Mutating a nanobody against the S1 domain of exoribonuclease 2

The starting design is a nanobody of 126 residues, modelled against the S1 motif domain of exoribonuclease 2 from Edwardsiella piscicida.

Target sequence: PTPFNAEIIDISRGGMRVRLLENGAVAFIPASFIHAVRDEMVCSQENGTLQVKGSVVYRQGDTVPVTLSEVRLDTRSLIARPF

Starting design: EVQLVESGGGVVQPGGSLRLSCAASGFTNLVARDYWYRQAAGIERELIASIFLPGRTQYVDSVKGRFTISRDNSENTMYLQMNSLRAEDTGLYYCARRPFATSPDGPEYRGGLDYWGQGTLVTVSS

Folding the sequences together gives this model.
């Protein structure tokens, strides 16, 4: 797979939305692609952060490498995975 | 002071192997996503591998099956085992780390910046 640089534009309990820097496309990273155990994840919308086991893993505004995982046909949405 | 230092580069024949090391120091939190990049002359730096947790490794297609990233937390050192080397693998290899802070205001997390090593040169030639 080819990684793309993406900016994290929002963080929620369901995952993260990111914008690909190369073309401006928006993709979604599901929480399960970030960490397998949901009870170990803490989302703070107030701080724009996602913690895993007490450590901040992602912050809104960060640029991170991702790979495109699929196009969801039922919602016509783009799914990504952290590289 | 936070520091990443690569070592293990050298000259090797096609088909050969090298093991690169990336020693990290000064980090207070070992939870991090670590990367290897490489840069050939005249080309943009290329992300080639990442590791987050044991068993959570990723590779670009050009190195998959030949290179293995690993991490020894007891020595705070990341490795890149490079097998079946080709002339196209020649370049300067950098490690990079995205440290994860214990809080949003922690000293290790400042604006989402990654830390970088100085690079170690790998030359694959006969």
């Amino acid at each position: 797979p080819t990684p793309f640089n993406a900016e994290i534009i929002d963080i929620s309990r369901g995952g993260m939305r990111v914008r690909l820097l190369e073309n401006g496309a928006v993709a979604f990273i599901p929480a399960s692609f970030i960490h397998a155990v949901r009870d170990e994840m803490v989302c703070s919308q107030e701080n724009g952060t996602l913690q895993v086991k007490g450590s901040v893993v992602y912050r809104q505004g960060d640029t991170v490498p991702v790979t495109l995982s699929e196009v969801r046909l039922d919602t016509r949405s783009l799914i990504a995975r952290p590289f | 002071e936070v520091q990443l230092v690569e070592s293990g580069g050298g000259v090797v024949q096609p088909g050969g192997s090298l093991r690169l090391s990336c020693a990290a120091s000064g980090f207070t939190n070992l939870v991090a996503r670590d990367y290897w990049y490489r840069q050939a002359a005249g080309i943009e730096r290329e992300l080639i591998a990442s590791i987050f947790l044991p068993g959570r490794t990723q590779y670009v297609d050009s190195v998959k099956g030949r290179f293995t990233i690993s991490r020894d937390n007891s020595e705070n050192t990341m490795y890149l085992q490079m097998n079946s080397l080709r002339a196209e693998d020649t370049g300067l290899y950098y490690c990079a780390r995205r440290p994860f802070a214990t809080s949003p205001d922690g000293p290790e997390y400042r604006g989402g910046l990654d830390y970088w090593g100085q690079g170690t040169l790998v030359t694959v030639s006969s």

Numbering runs sequentially along each chain and follows no antibody scheme. The binder's R33, L47, S50, Q58 and V60 gather around the target's F83, while binder Y35 rests against target P65. CDR3 covers a second patch, running from V56 to D62 of the target. All structures and affinity changes here are computed predictions, not measurements.

Each trial mutates the template, the best binder so far.

Q: What does E108→P do in CDR3?

A: Predicted affinity is about the same. Neither residue holds a steady contact with the target, and the loss of a backbone hydrogen bond between binder A101 and target V56 carries no evident cost. The starting design remains the template.

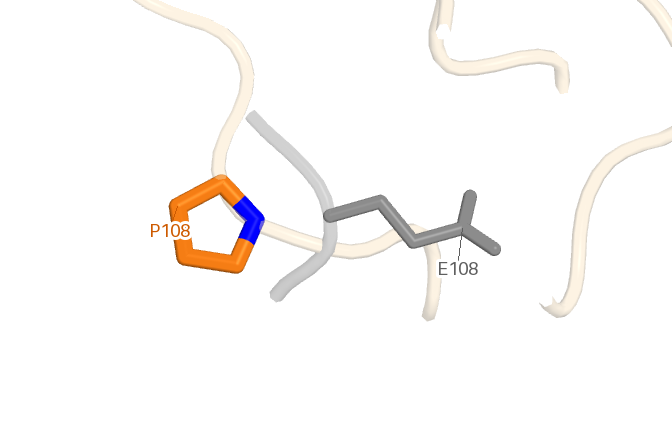
E108→P, with the old binder laid onto the new pose, the old side chain gray and the new orange; target residues, blue in close-ups, are too distant to appear here. Each close-up shows one of several predicted models, with close polar atoms joined by dashes; some don't hold up in repeat predictions, and the text doesn't count them.

Q: What about Q58→T, in CDR2?

A: Predicted affinity hardly moves. Threonine still lies against target F83 but lacks glutamine's hydrogen bonds to the backbone of target P82 and F83, suggesting that they add little. The template stands.

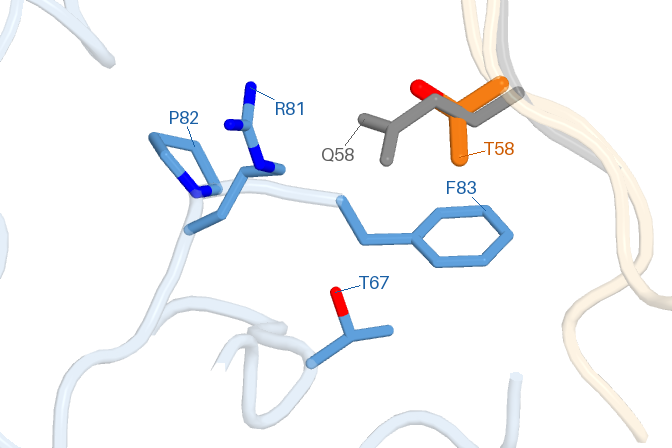
Q58→T beside target T67, R81, P82 and F83.

Q: How does N29→Q fare in CDR1?

A: Predicted affinity holds level. The longer amide gives up a hydrogen bond to target S55 and finds no steady replacement, so that bond also seems dispensable. The mutation is not kept.

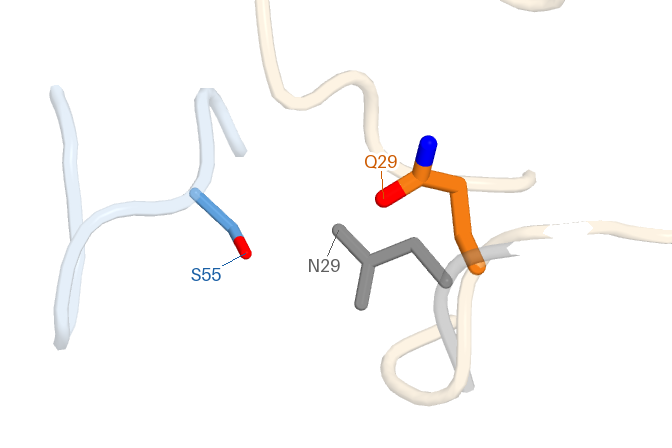
N29→Q with target S55.

Q: What follows from Q58→A?

A: Predicted affinity increases, and this becomes the template. Like threonine, alanine keeps contact with target F83 without glutamine's hydrogen bonds. Elsewhere, binder R56 bonds to the backbone of target I34, binder D61 meets target P1, and binder R33 trades its bond to target F83 for contact with target Y58. A methyl group may let the surfaces settle together in a way that glutamine and branched threonine do not.

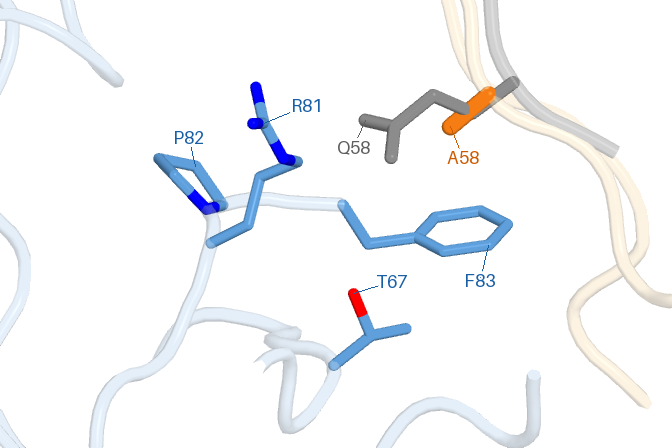
Q58→A among target T67, R81, P82 and F83.

Q: What happens with V31→I + R56→N, in CDR1 and CDR2?

A: The pair increases predicted affinity, and both join A58 in the template. Valine had no steady contact, whereas the longer isoleucine reaches target V52 and S55. Asparagine only grazes target I34, giving up arginine's hydrogen bonds to the backbone of target F33 and I34. Binder R33 regains its bond to target F83, and binder Y109 bonds to target D62. Added hydrophobic burial is a plausible cause, but neither mutation is tested alone.

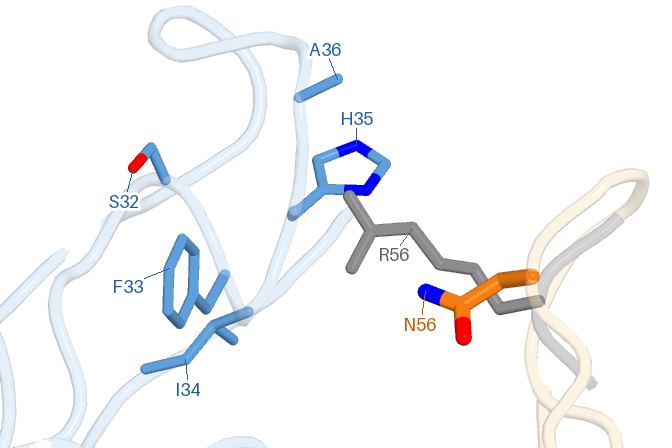
R56→N near target S32, F33, I34, H35 and A36.

Q: And P54→D + R98→Q, in CDR2 and CDR3?

A: Predicted affinity decreases, so the template stays. Position 54 has no steady target contact in either form. At 98, arginine's hydrogen bond to the backbone of target T63 gives way to a faint touch on target V64. Binder I31 also loses target S55, and binder F52 loses target V57. This trial alone cannot divide the blame.

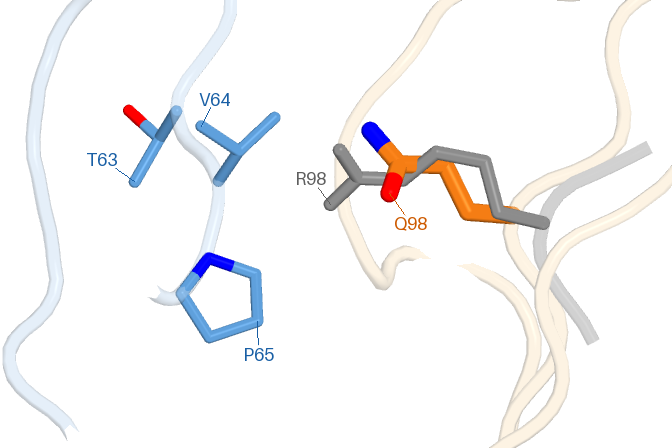
R98→Q beside target T63, V64 and P65.

Q: Does G111→S, in CDR3, change anything?

A: Predicted affinity is essentially unchanged. Glycine only brushes target D62, and serine forms a hydrogen bond to it, but binder Y109 loses its own bond to that aspartate. One donor may simply replace another. Glycine stays.

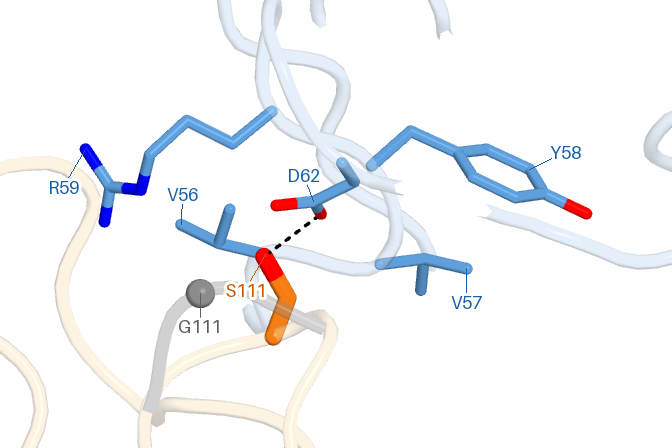
G111→S with target V56, V57, Y58, R59 and D62, the old binder laid onto the new pose.

Q: What comes of L53→F + P104→S, in CDR2 and CDR3?

A: Predicted affinity decreases sharply, and both are dropped. Leucine lightly touches target H35 and V52, while phenylalanine sits against V52. Serine loses the backbone hydrogen bond that proline makes to target R59. Binder R98 gains a salt bridge to target D62 as binder Y109 loses its bond there. The ring may be too bulky, or CDR3 may need proline's stiffness; the two are not separated here.

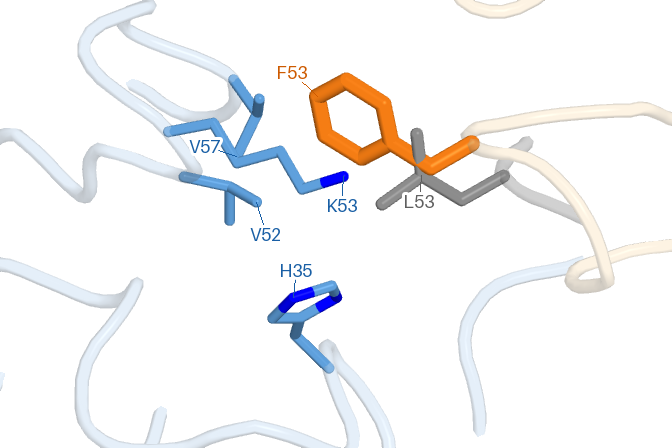
L53→F near target H35, V52, K53 and V57.

Q: What does P54→D do by itself?

A: It decreases predicted affinity and is not kept. Neither residue steadily contacts the target, so the effect is probably indirect. Binder I31, R33 and F52 lose interactions with target S55, F83 and V57, respectively, and F52 now meets target P82 and F83. Proline restricts the backbone and may hold CDR2 in a useful shape, though the added charge could also matter.

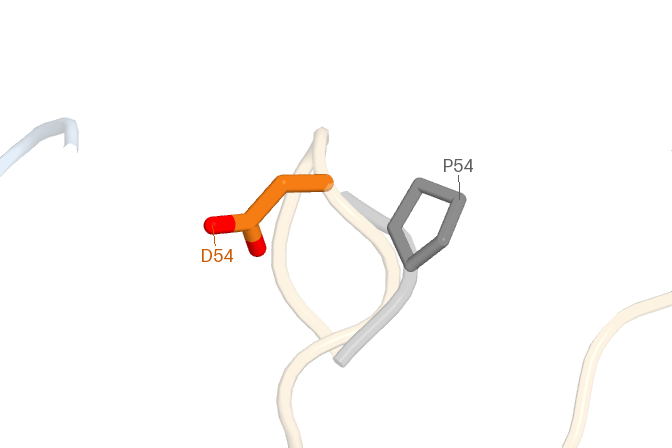
P54→D, with no target residue near enough to draw.

Q: How about L53→F + T102→P?

A: There is a large decrease in predicted affinity, and the template stands. This time phenylalanine has no steady contact, while position 102 in CDR3 skims target G54 and S55 before and after. These contacts do not explain so large a loss. L53→F is shared with the earlier steep drop, which makes it a suspect, but it is never tested alone.

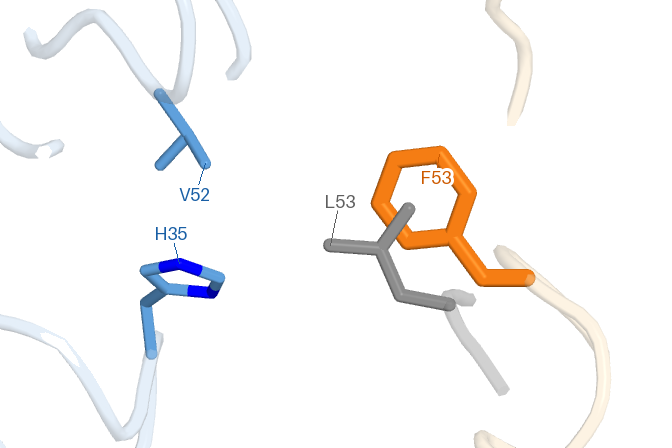
L53→F with target H35 and V52.

Q: Where does Y59→V, in CDR2, lead?

A: Predicted affinity decreases, so tyrosine stays. It touches target P1 and F83 only lightly, and valine retains just the touch on F83. So small a change explains little; the ring may instead support the binder's own surface.

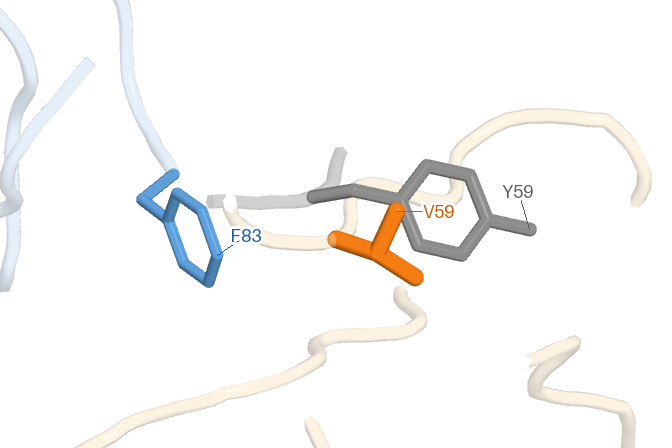
Y59→V beside target F83.

Q: What if Y109→F removes a hydroxyl from CDR3?

A: Predicted affinity stays about level. The hydrogen bond to target D62 goes, and the ring now lies along target V56 through R59. Binder R98 gains a salt bridge to D62 and moves its hydrogen bond from the backbone of target T63 to that of V57, which may compensate. The template keeps tyrosine.

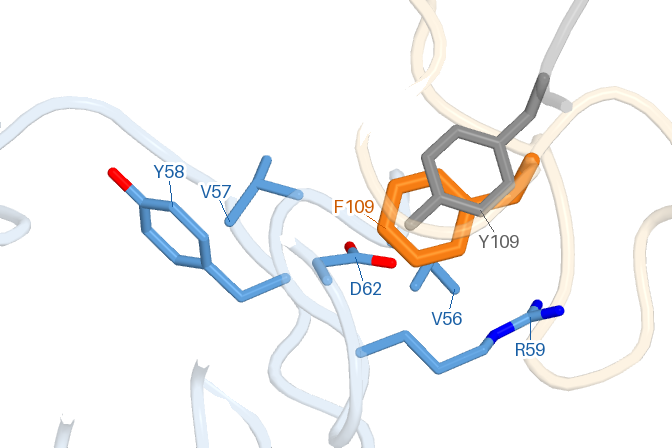
Y109→F alongside target V56, V57, Y58, R59 and D62.

Q: What do E108→P + G111→S do together?

A: They leave predicted affinity much as it was, and neither is adopted. Position 108 still has no steady contact. Serine now brushes target V56 where glycine brushed D62, and binder Y109 loses its bond to that aspartate, again without evident cost.

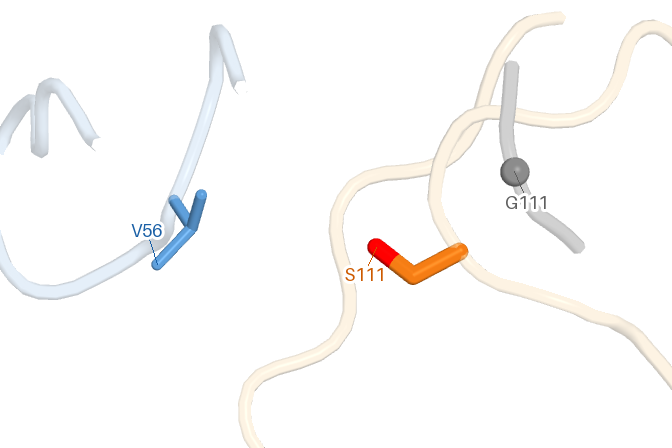
G111→S near target V56, the old binder laid onto the new pose.

Q: What is the effect of Y35→V, in CDR1?

A: Predicted affinity decreases steeply, and tyrosine is retained. Its ring rests on target P65, whereas valine makes no steady contact. Aromatic rings pair well with proline, and valine is probably too short to cover it.

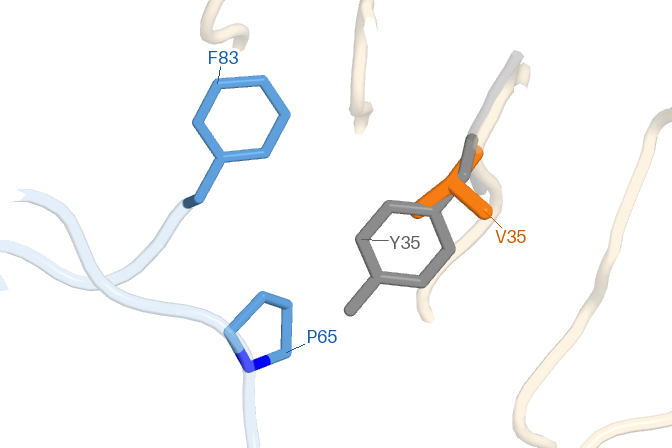
Y35→V with target P65 and F83.

Q: And S50→I, in CDR2?

A: The decrease in predicted affinity is large, so serine stays. It sits against target F83 and forms a hydrogen bond to that residue's backbone. The variant cannot be placed reliably on the target, so its contacts are unknown. Isoleucine removes the hydroxyl and adds bulk, and either could spoil a close fit.

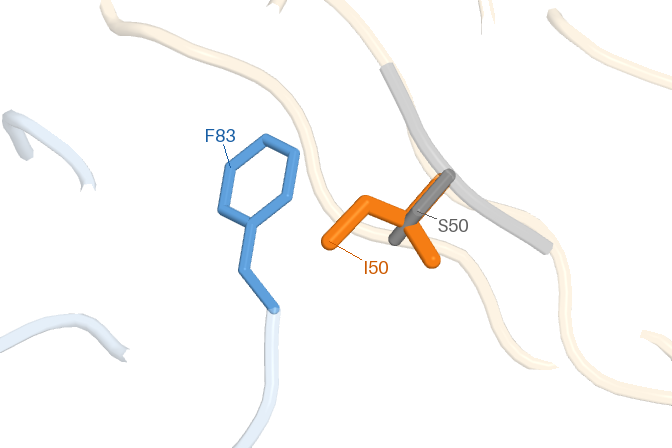
S50→I beside target F83, the variant laid onto the earlier design's pose.

Q: How does P54→D + E108→P turn out?

A: Predicted affinity decreases, and the template is unchanged. Position 54 still lacks a steady contact, while the new proline just reaches target R59, G61 and D62. As with P54→D alone, binder I31 loses target S55 and binder F52 loses target V57, pointing to the aspartate as the likely cause.

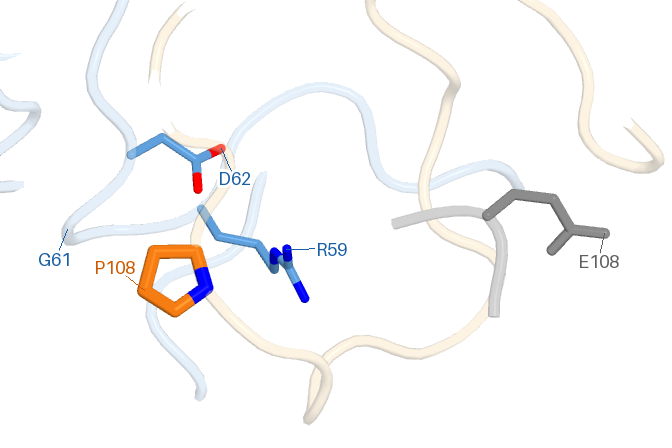
E108→P near target R59, G61 and D62, the old binder laid onto the new pose.

Q: What does P54→D + G111→S give?

A: It gives a decrease in predicted affinity, and neither is kept. Aspartate gains a faint touch on target H35, and serine loses glycine's light contact with target D62. Those shifts explain little, but the outcome matches P54→D alone.

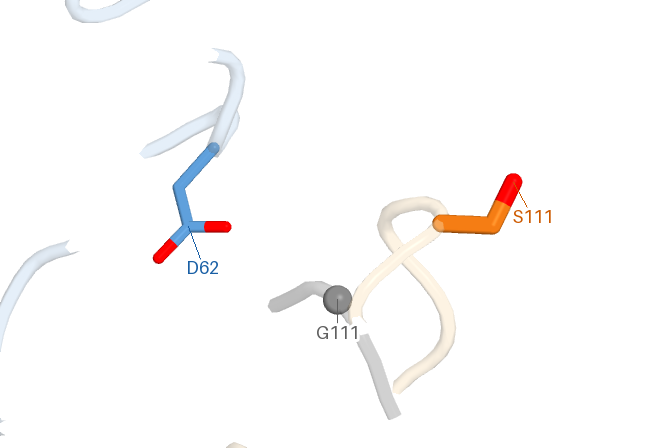
G111→S with target D62.

The best design overall carries V31→I + R56→N + Q58→A. Its predicted affinity is far higher than the starting design's, though confidence in its modelled interface is moderate.

Final design: EVQLVESGGGVVQPGGSLRLSCAASGFTNLIARDYWYRQAAGIERELIASIFLPGNTAYVDSVKGRFTISRDNSENTMYLQMNSLRAEDTGLYYCARRPFATSPDGPEYRGGLDYWGQGTLVTVSS

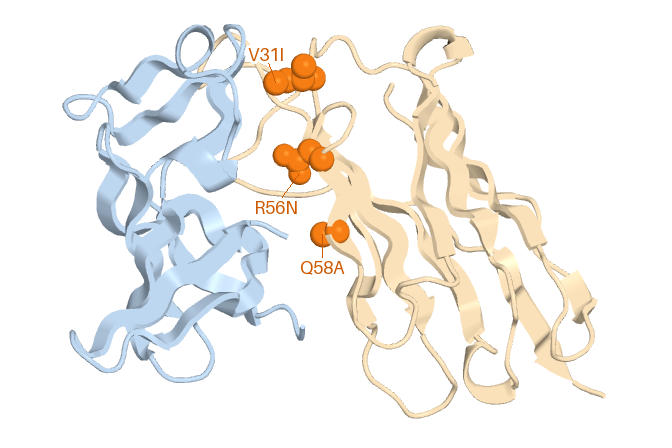
The final complex, with the target pale blue, the binder pale orange and side chains that differ from the start as orange spheres.

What does this target want from a binder? The predictions favor a snug site for its F83, built from hydrophobic L47 and V60, a small hydrogen-bonding serine at 50 and alanine at 58, with binder R33 bonding to the target backbone. They favor aromatic Y35 over target P65. Binder I31, F52 and F100 supply hydrophobic cover for target V52, V56 and V57, although the gain with I31 is seen only alongside N56. Binder R98, A101 and P104 bond to target T63, V56 and R59, respectively, and either tyrosine or phenylalanine serves at 109.

On the binder, the predictions argue against valine at 35 or 59, isoleucine at 50, aspartate in place of P54 and, less certainly, phenylalanine at 53. Several hydrogen bonds come and go at little predicted cost, so close fit and loop shape appear to be the better guides here.